# Tuning a helical minibinder against co-chaperonin GroES 2

The target, co-chaperonin GroES 2 from Alphaproteobacteria: MNFRPLHDRVVVKRIDAEEKTAGGIIIPDTAKEKPSQGEIVAVGPGGRDEAGKLIPIDLKVGDRVLFGKWSGTEVKIDGKELLIMKESDIMGVITDVGAKKKAA

The starting binder, 68 residues long: SDEELELRRRQAELSRMMQAIIKAADDGDMDRYYRLYAKEDREYDAFKADAAEWEKREAARRARRRSQ

Co-folded model of the target and the binder:
């Protein structure tokens, strides 16, 4: 990917809520109004506060994040559907994702 | 609602602006890149503010419907 976000912008790859667990539990009926999820694939250097001071981004590539339905703009980069959003659009980082361990 | 459709239309327009920013970077036209980025940044902030206000009104409307 040849795009590097500027300022407080980040690039996110959307992760569908239908990413099933290996536990065999069907997850169809509660997806209404849930925040969207994604993975950070690029980060900018940071934003500026009221005094013009650089505030570095507190996210890193690989972070799994939550964001609202109005967050970000859809773009296509190198044939991939991605989202460009601001760090402030990120509601939180999921710290116990499945990347922690293999299914046991 | 008409407001939700308008917000979605503005979001799509912002997506087209970001696509143009990416193209400017790919073309090496850094003057256009920075100017478009600044414009998109301001319009994105305005969009997010309006969307947040819409969500507040939608939440209030939803609460009233439940109390009926």

Two binder helices cover the site. Helix 1 runs from the target's Lys69–Gly72 loop, which carries Trp70, along the following strand to a hydrophobic patch of Phe3, Val75, Ile77 and Ile84. Helix 2 returns past the target's Leu6, Arg9, Lys86 and Asp89 to Trp70 and Glu33.

Every structure and binding effect here is computed, not measured. Each mutant is built on the current lead, the best design so far, and compared with it.

## Along the Trp70 loop and its strand

In Q11R + Y33A, the binder gives up Gln11, which hydrogen-bonds to the backbone of target Gly72, and Tyr33, which rests against target Leu6. Modelled against the target, this mutant gains affinity and becomes the current lead. Arg11 bonds to the target backbone at Lys69, Ser71 and Gly72 and lies against Trp70, despite the like charge of target Arg14 nearby. Ala33 makes no lasting contact. Arginine's reach and hydrogen-bond donors plausibly suit the loop's carbonyls, though neither mutation is tested alone.

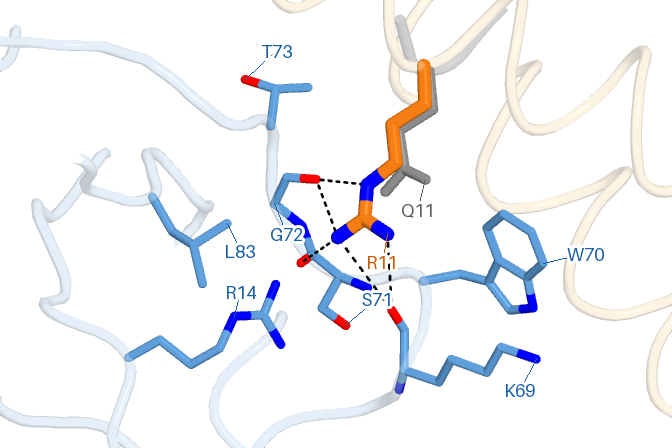
Q11R beside target Arg14 and Lys69–Thr73, with the old side chain gray, the new one orange and target residues blue. The close-ups each come from a single predicted structure, whose polar contacts are dashed; a bond that most other predictions lack is treated as absent in the text.

L14A + K48M changes binder Leu14, which only grazes target Thr73, and Lys48, which hydrogen-bonds to target Ser71 and pairs with Asp89. The predicted outcome is a loss of affinity. Met48 leans on Trp70 and Ser71 but cannot pair with Asp89. Ala14 still skims Thr73, which gains contact with binder Met18 and loses it with Tyr44. Either the lost polar contacts or this repacking could be responsible.

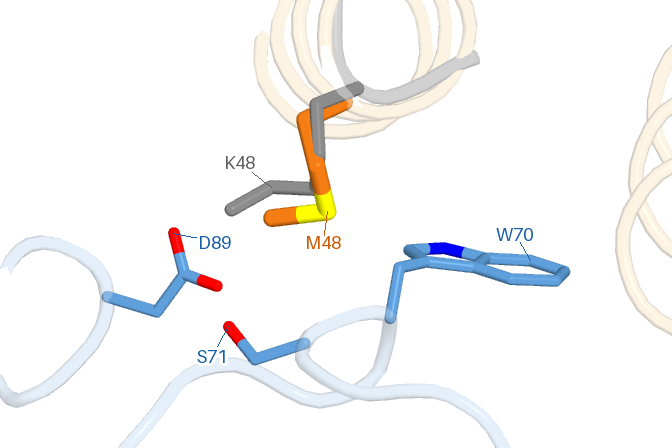
K48M with target Trp70, Ser71 and Asp89.

S15E + K48R alters the same lysine along with binder Ser15, which bonds to the backbone of target Glu74. The modelled association seems to deteriorate. Arg48 keeps the Asp89 salt bridge, but Glu15 lacks the backbone bond and puts its negative charge beside Glu74, a likely source of repulsion. Binder Arg11 also loses its bond to target Ser71.

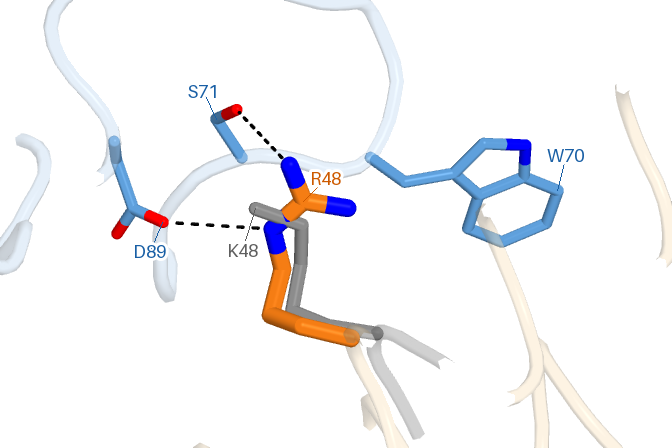
K48R with target Trp70, Ser71 and Asp89.

## The charges around Arg9 and Asp89

D41N removes the charge of binder Asp41, which forms salt bridges with target Arg9 and Lys86. Against the target, the mutant shows essentially no change in computed affinity and is not kept. Asn41 hydrogen-bonds to the same partners, so a neutral amide apparently serves about as well.

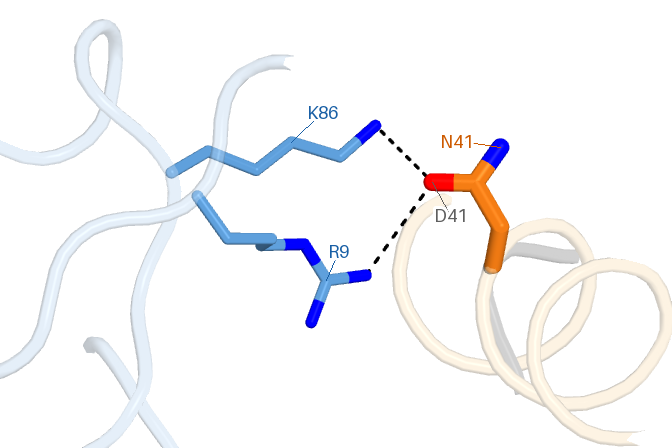
D41N with target Arg9 and Lys86.

K48R now comes alone, replacing the binder lysine that links target Ser71 and Asp89. The prediction is roughly unchanged affinity, and the lysine stays. Arg48 preserves both interactions and also touches Trp70. That points to S15E as the likelier culprit in the earlier pair.

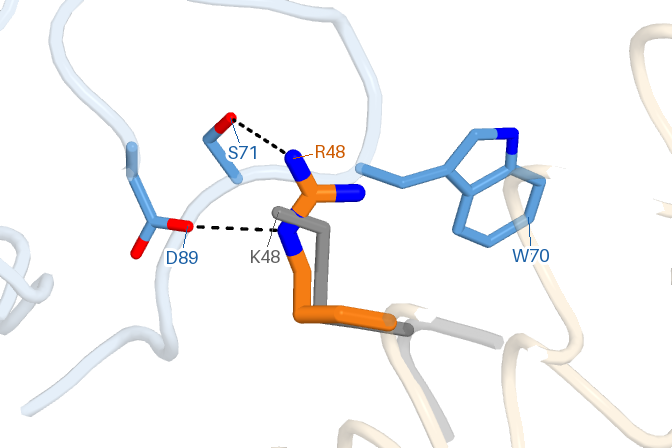
K48R with target Trp70, Ser71 and Asp89.

## Either end of helix 1

E4L replaces binder Glu4, which lies against target Trp70. The modelled association seems to hold, and the current lead stands. Leu4 touches the same ring, suggesting that extra hydrophobicity buys little at this edge of the site.

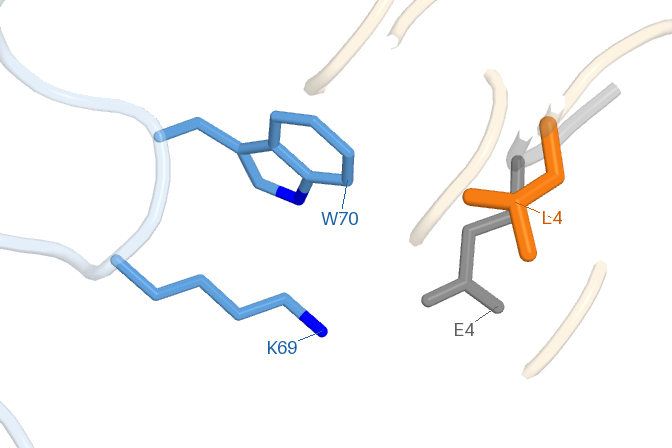
E4L with target Lys69 and Trp70.

I22D changes binder Ile22, which nestles among target Phe3, Val75 and Ile77. Modelled against the target, the mutant loses affinity. Asp22 touches only Phe3, and binder Gln19 loses its bond to the backbone of target Lys76. A short, charged side chain probably neither fills this greasy patch nor tolerates being shielded from water.

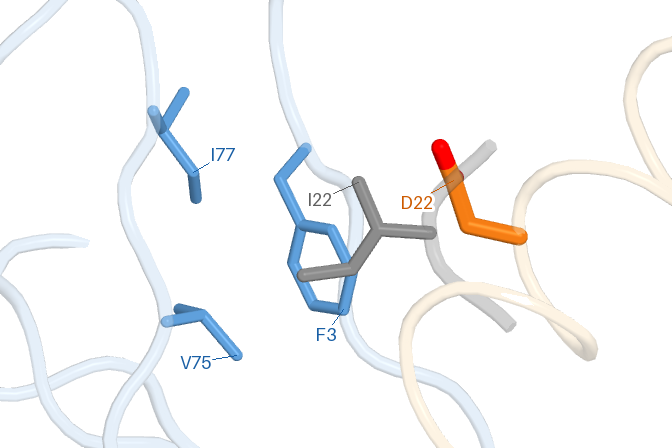
I22D with target Phe3, Val75 and Ile77.

## Near Phe3 and around Trp70

D26Y + K48S changes binder Asp26, which has no stable partner on the target, and Lys48, the partner of target Ser71 and Asp89. The predicted outcome is about the same affinity, so neither is kept. Tyr26 settles against target Phe3, while Ser48 falls out of contact. The new packing may offset a loss, or the salt bridge may matter less than it appears to.

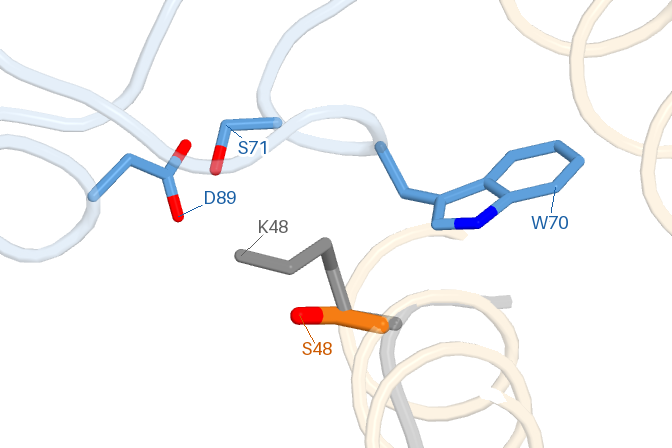
K48S with target Trp70, Ser71 and Asp89.

E55R reverses the charge of binder Glu55, which lies against target Trp70 and hydrogen-bonds to it. Here the computed association seems to hold, leaving the current lead in place. Arg55 still touches the ring but trades the hydrogen bond for a salt bridge to target Glu33, apparently an even exchange.

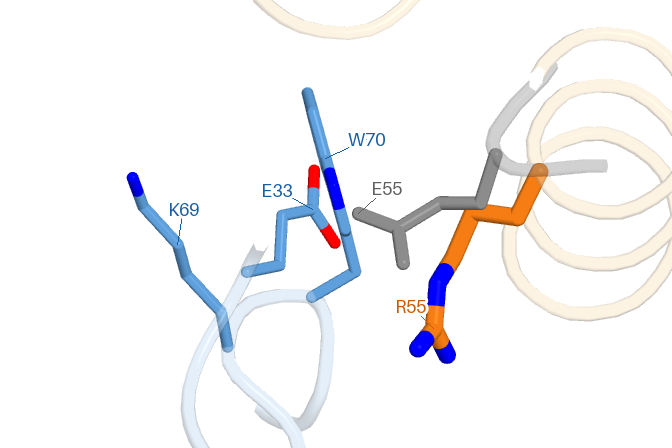
E55R with target Glu33, Lys69 and Trp70.

D26Q returns to binder Asp26, still without a steady contact. Against the target, the mutant gains predicted affinity and becomes the current lead. Gln26 hydrogen-bonds to the backbone of target Asn2. Its extra length and amide donor probably let it engage a stretch of chain that aspartate cannot.

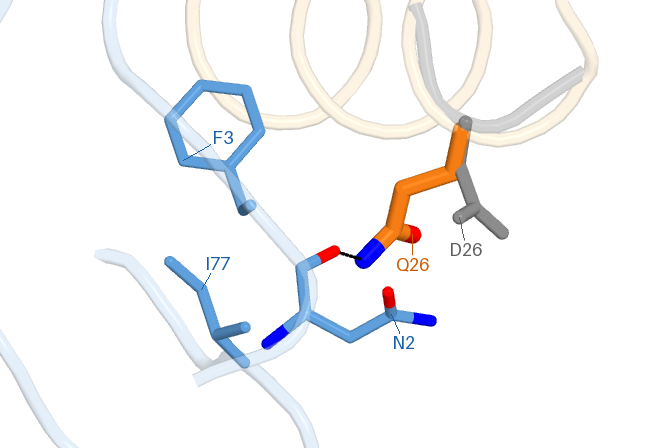
D26Q with target Asn2, Phe3 and Ile77.

## The middle of the site and its flanks

M18D + E40Y replaces binder Met18, seated on target Val75 and Ile84, and Glu40, paired with target Arg9. The prediction is a large loss of affinity. The complex can no longer be modelled reliably, so the new contacts are unknown. Putting a charge on hydrophobic surface and swapping a salt-bridging glutamate for a bulky ring could each do harm, and their effects cannot be separated.

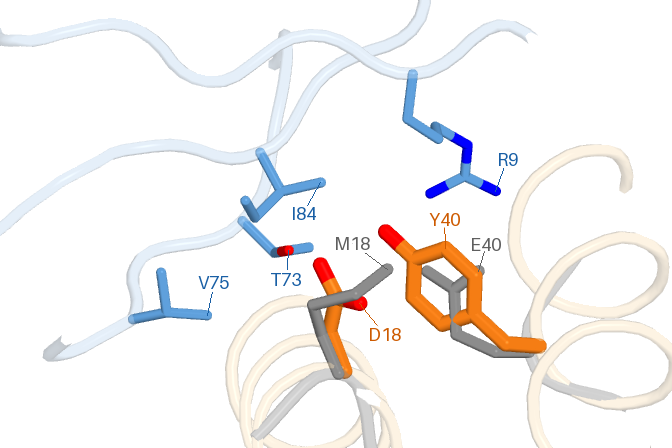
M18D + E40Y laid onto the earlier design's pose, with target Arg9, Thr73, Val75 and Ile84.

K56R changes binder Lys56, which makes no persistent contact with the target. The modelled association seems to hold, and the mutation is not kept. Arg56 is equally unengaged, as one might expect of a conservative swap outside the interface.

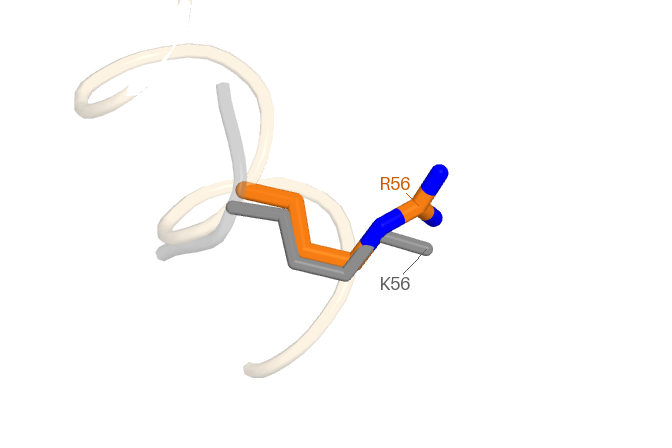
K56R, with no target residue close enough to draw.

R8E + K48M changes binder Arg8, which rests on target Trp70 near the like-charged Lys69, and Lys48, which bonds to target Ser71 and Asp89. Modelled against the target, the mutant shows a loss of affinity. Glu8 stays on Trp70 and removes the like-charge pairing, while Met48 again trades polar bonds for packing on Trp70 and Ser71. K48M is shared with an earlier losing pair, which makes it a suspect, though Glu8 is not cleared.

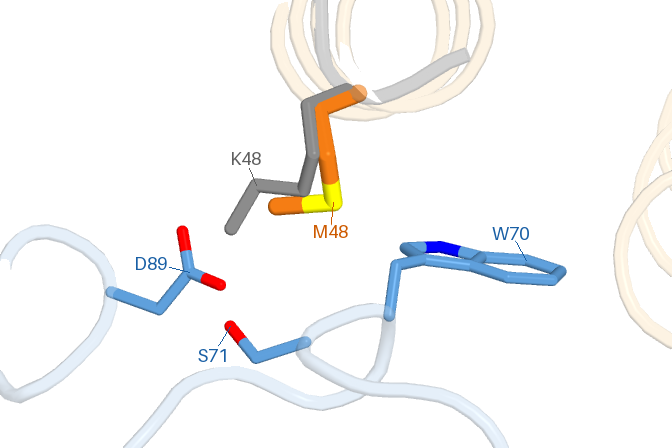
K48M with target Trp70, Ser71 and Asp89.

## The face of helix 2

D41N + W54F changes binder Asp41, which pairs with target Arg9 and Lys86 but sits near the like-charged Asp8, and Trp54, which touches target Trp70. The predicted outcome is a gain of affinity, making this the current lead. Asn41 hydrogen-bonds to Arg9 and Lys86 with no charge to repel Asp8, and Phe54 stays against Trp70. D41N alone was neutral on an earlier lead, so the gain may come from the smaller ring or from the combination.

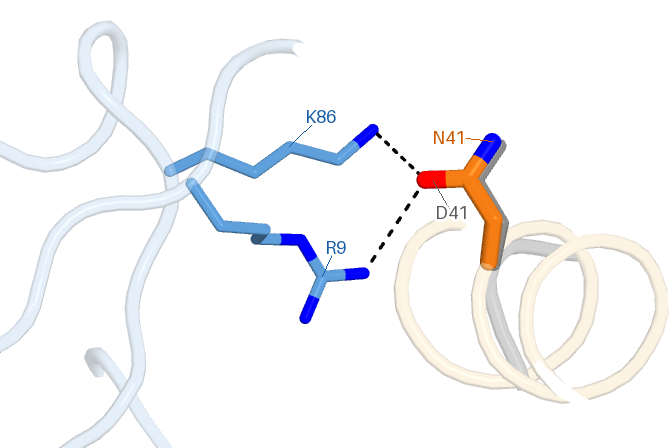
D41N with target Arg9 and Lys86.

L14A + K48M is tried again on this lead, removing binder Leu14 from the fringe of target Thr73 and Lys48 from Ser71 and Asp89. This time the modelled association seems to deteriorate sharply. As before, Met48 lies on Trp70 and Ser71, Ala14 skims Thr73, and binder Met18 takes over from Tyr44 against that threonine. Binder Met30 also meets target Leu6. Since serine at 48 was tolerated alongside D26Y, the missing salt bridge may not be the whole explanation. Methionine may sit poorly near Asp89, or Leu14 may support the surrounding packing.

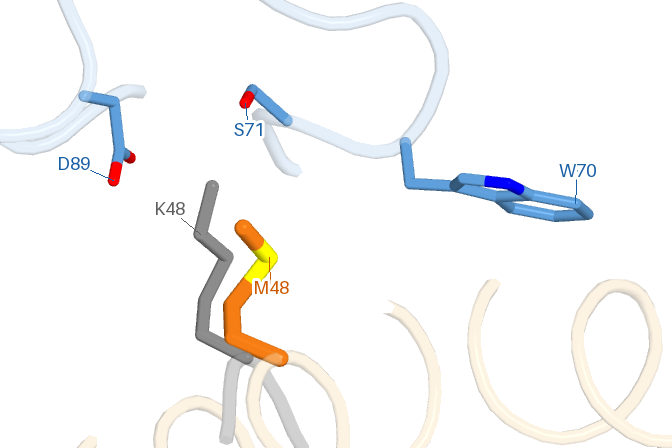
K48M with target Trp70, Ser71 and Asp89.

A38P puts proline in helix 2 in place of binder Ala38, which has no regular contact with the target. Against the target, the mutant gains computed affinity and becomes the current lead. Pro38 makes no steady contact either, while binder Tyr34 loses touch with target His7 and Tyr37 loses a hydrogen bond to target Asp8. The contacts do not explain the gain. Proline usually disrupts helices, and any helpful bend here is conjecture.

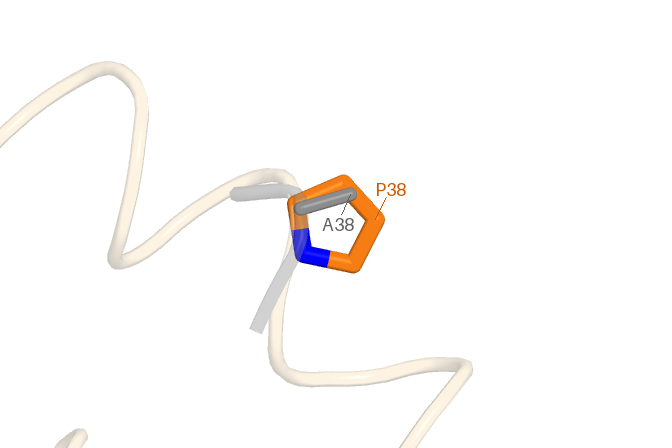
A38P, with no target residue close enough to draw.

R62D reverses the charge of binder Arg62, which forms a salt bridge with target Glu33. The prediction is little or no change in affinity, and the arginine stays. Asp62 has no lasting contact, so this peripheral ion pair probably contributes little.

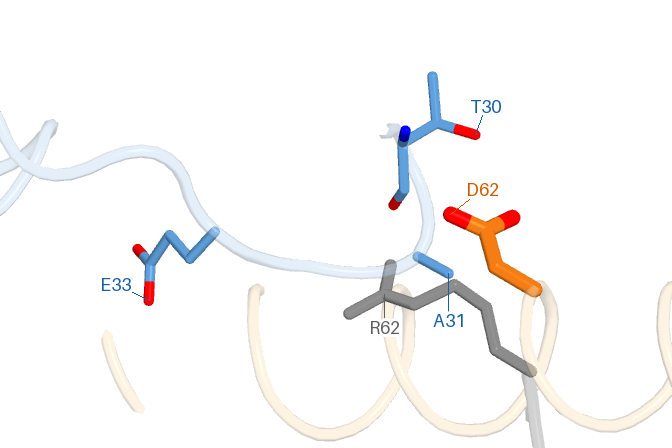
R62D with target Thr30, Ala31 and Glu33.

## The interface as a whole

The best design carries Q11R + Y33A + D26Q + A38P + D41N + W54F. It has a confidently modelled interface and is predicted to bind far better than the starting binder.

Its sequence: SDEELELRRRRAELSRMMQAIIKAAQDGDMDRAYRLYPKENREYDAFKADAAEFEKREAARRARRRSQ

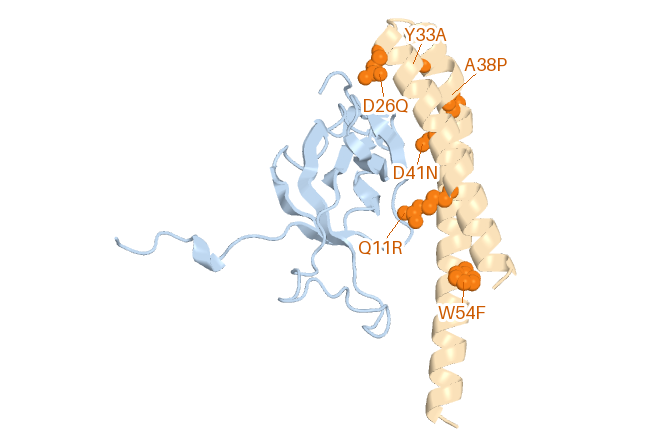
The final complex, with the target pale blue, the binder pale orange and side chains that differ from the start as orange spheres.

The predictions favor a hydrophobic anchor flanked by bonds to the target's backbone. Binder Ile22, and probably Met18, should stay nonpolar over target Phe3, Val75, Ile77 and Ile84. Long hydrogen-bond donors suit the flanks: Gln26 reaches target Asn2, and Arg11, which arrived with Y33A, grips the Lys69–Gly72 loop. Between them, binder Ser15 and Gln19 bond along the target's strand.

On helix 2, the models favor keeping Glu40 opposite target Arg9, aspartate or asparagine at 41 for Arg9 and Lys86, and lysine or arginine at 48 for Asp89. Binder Tyr37 and Tyr44 supply both packing and hydrogen bonds, though neither is tested. Target Trp70 is surrounded by binder side chains, including the aromatic Phe47 and Phe54, while positions 4, 55, 56 and 62 tolerate the substitutions tried. Pro38 is favored, but offers no general rule.

The choices to avoid, on these predictions, are aspartate on the hydrophobic patch, glutamate at 15 beside target Glu74, and methionine at 48, although the last two appear only in paired mutations.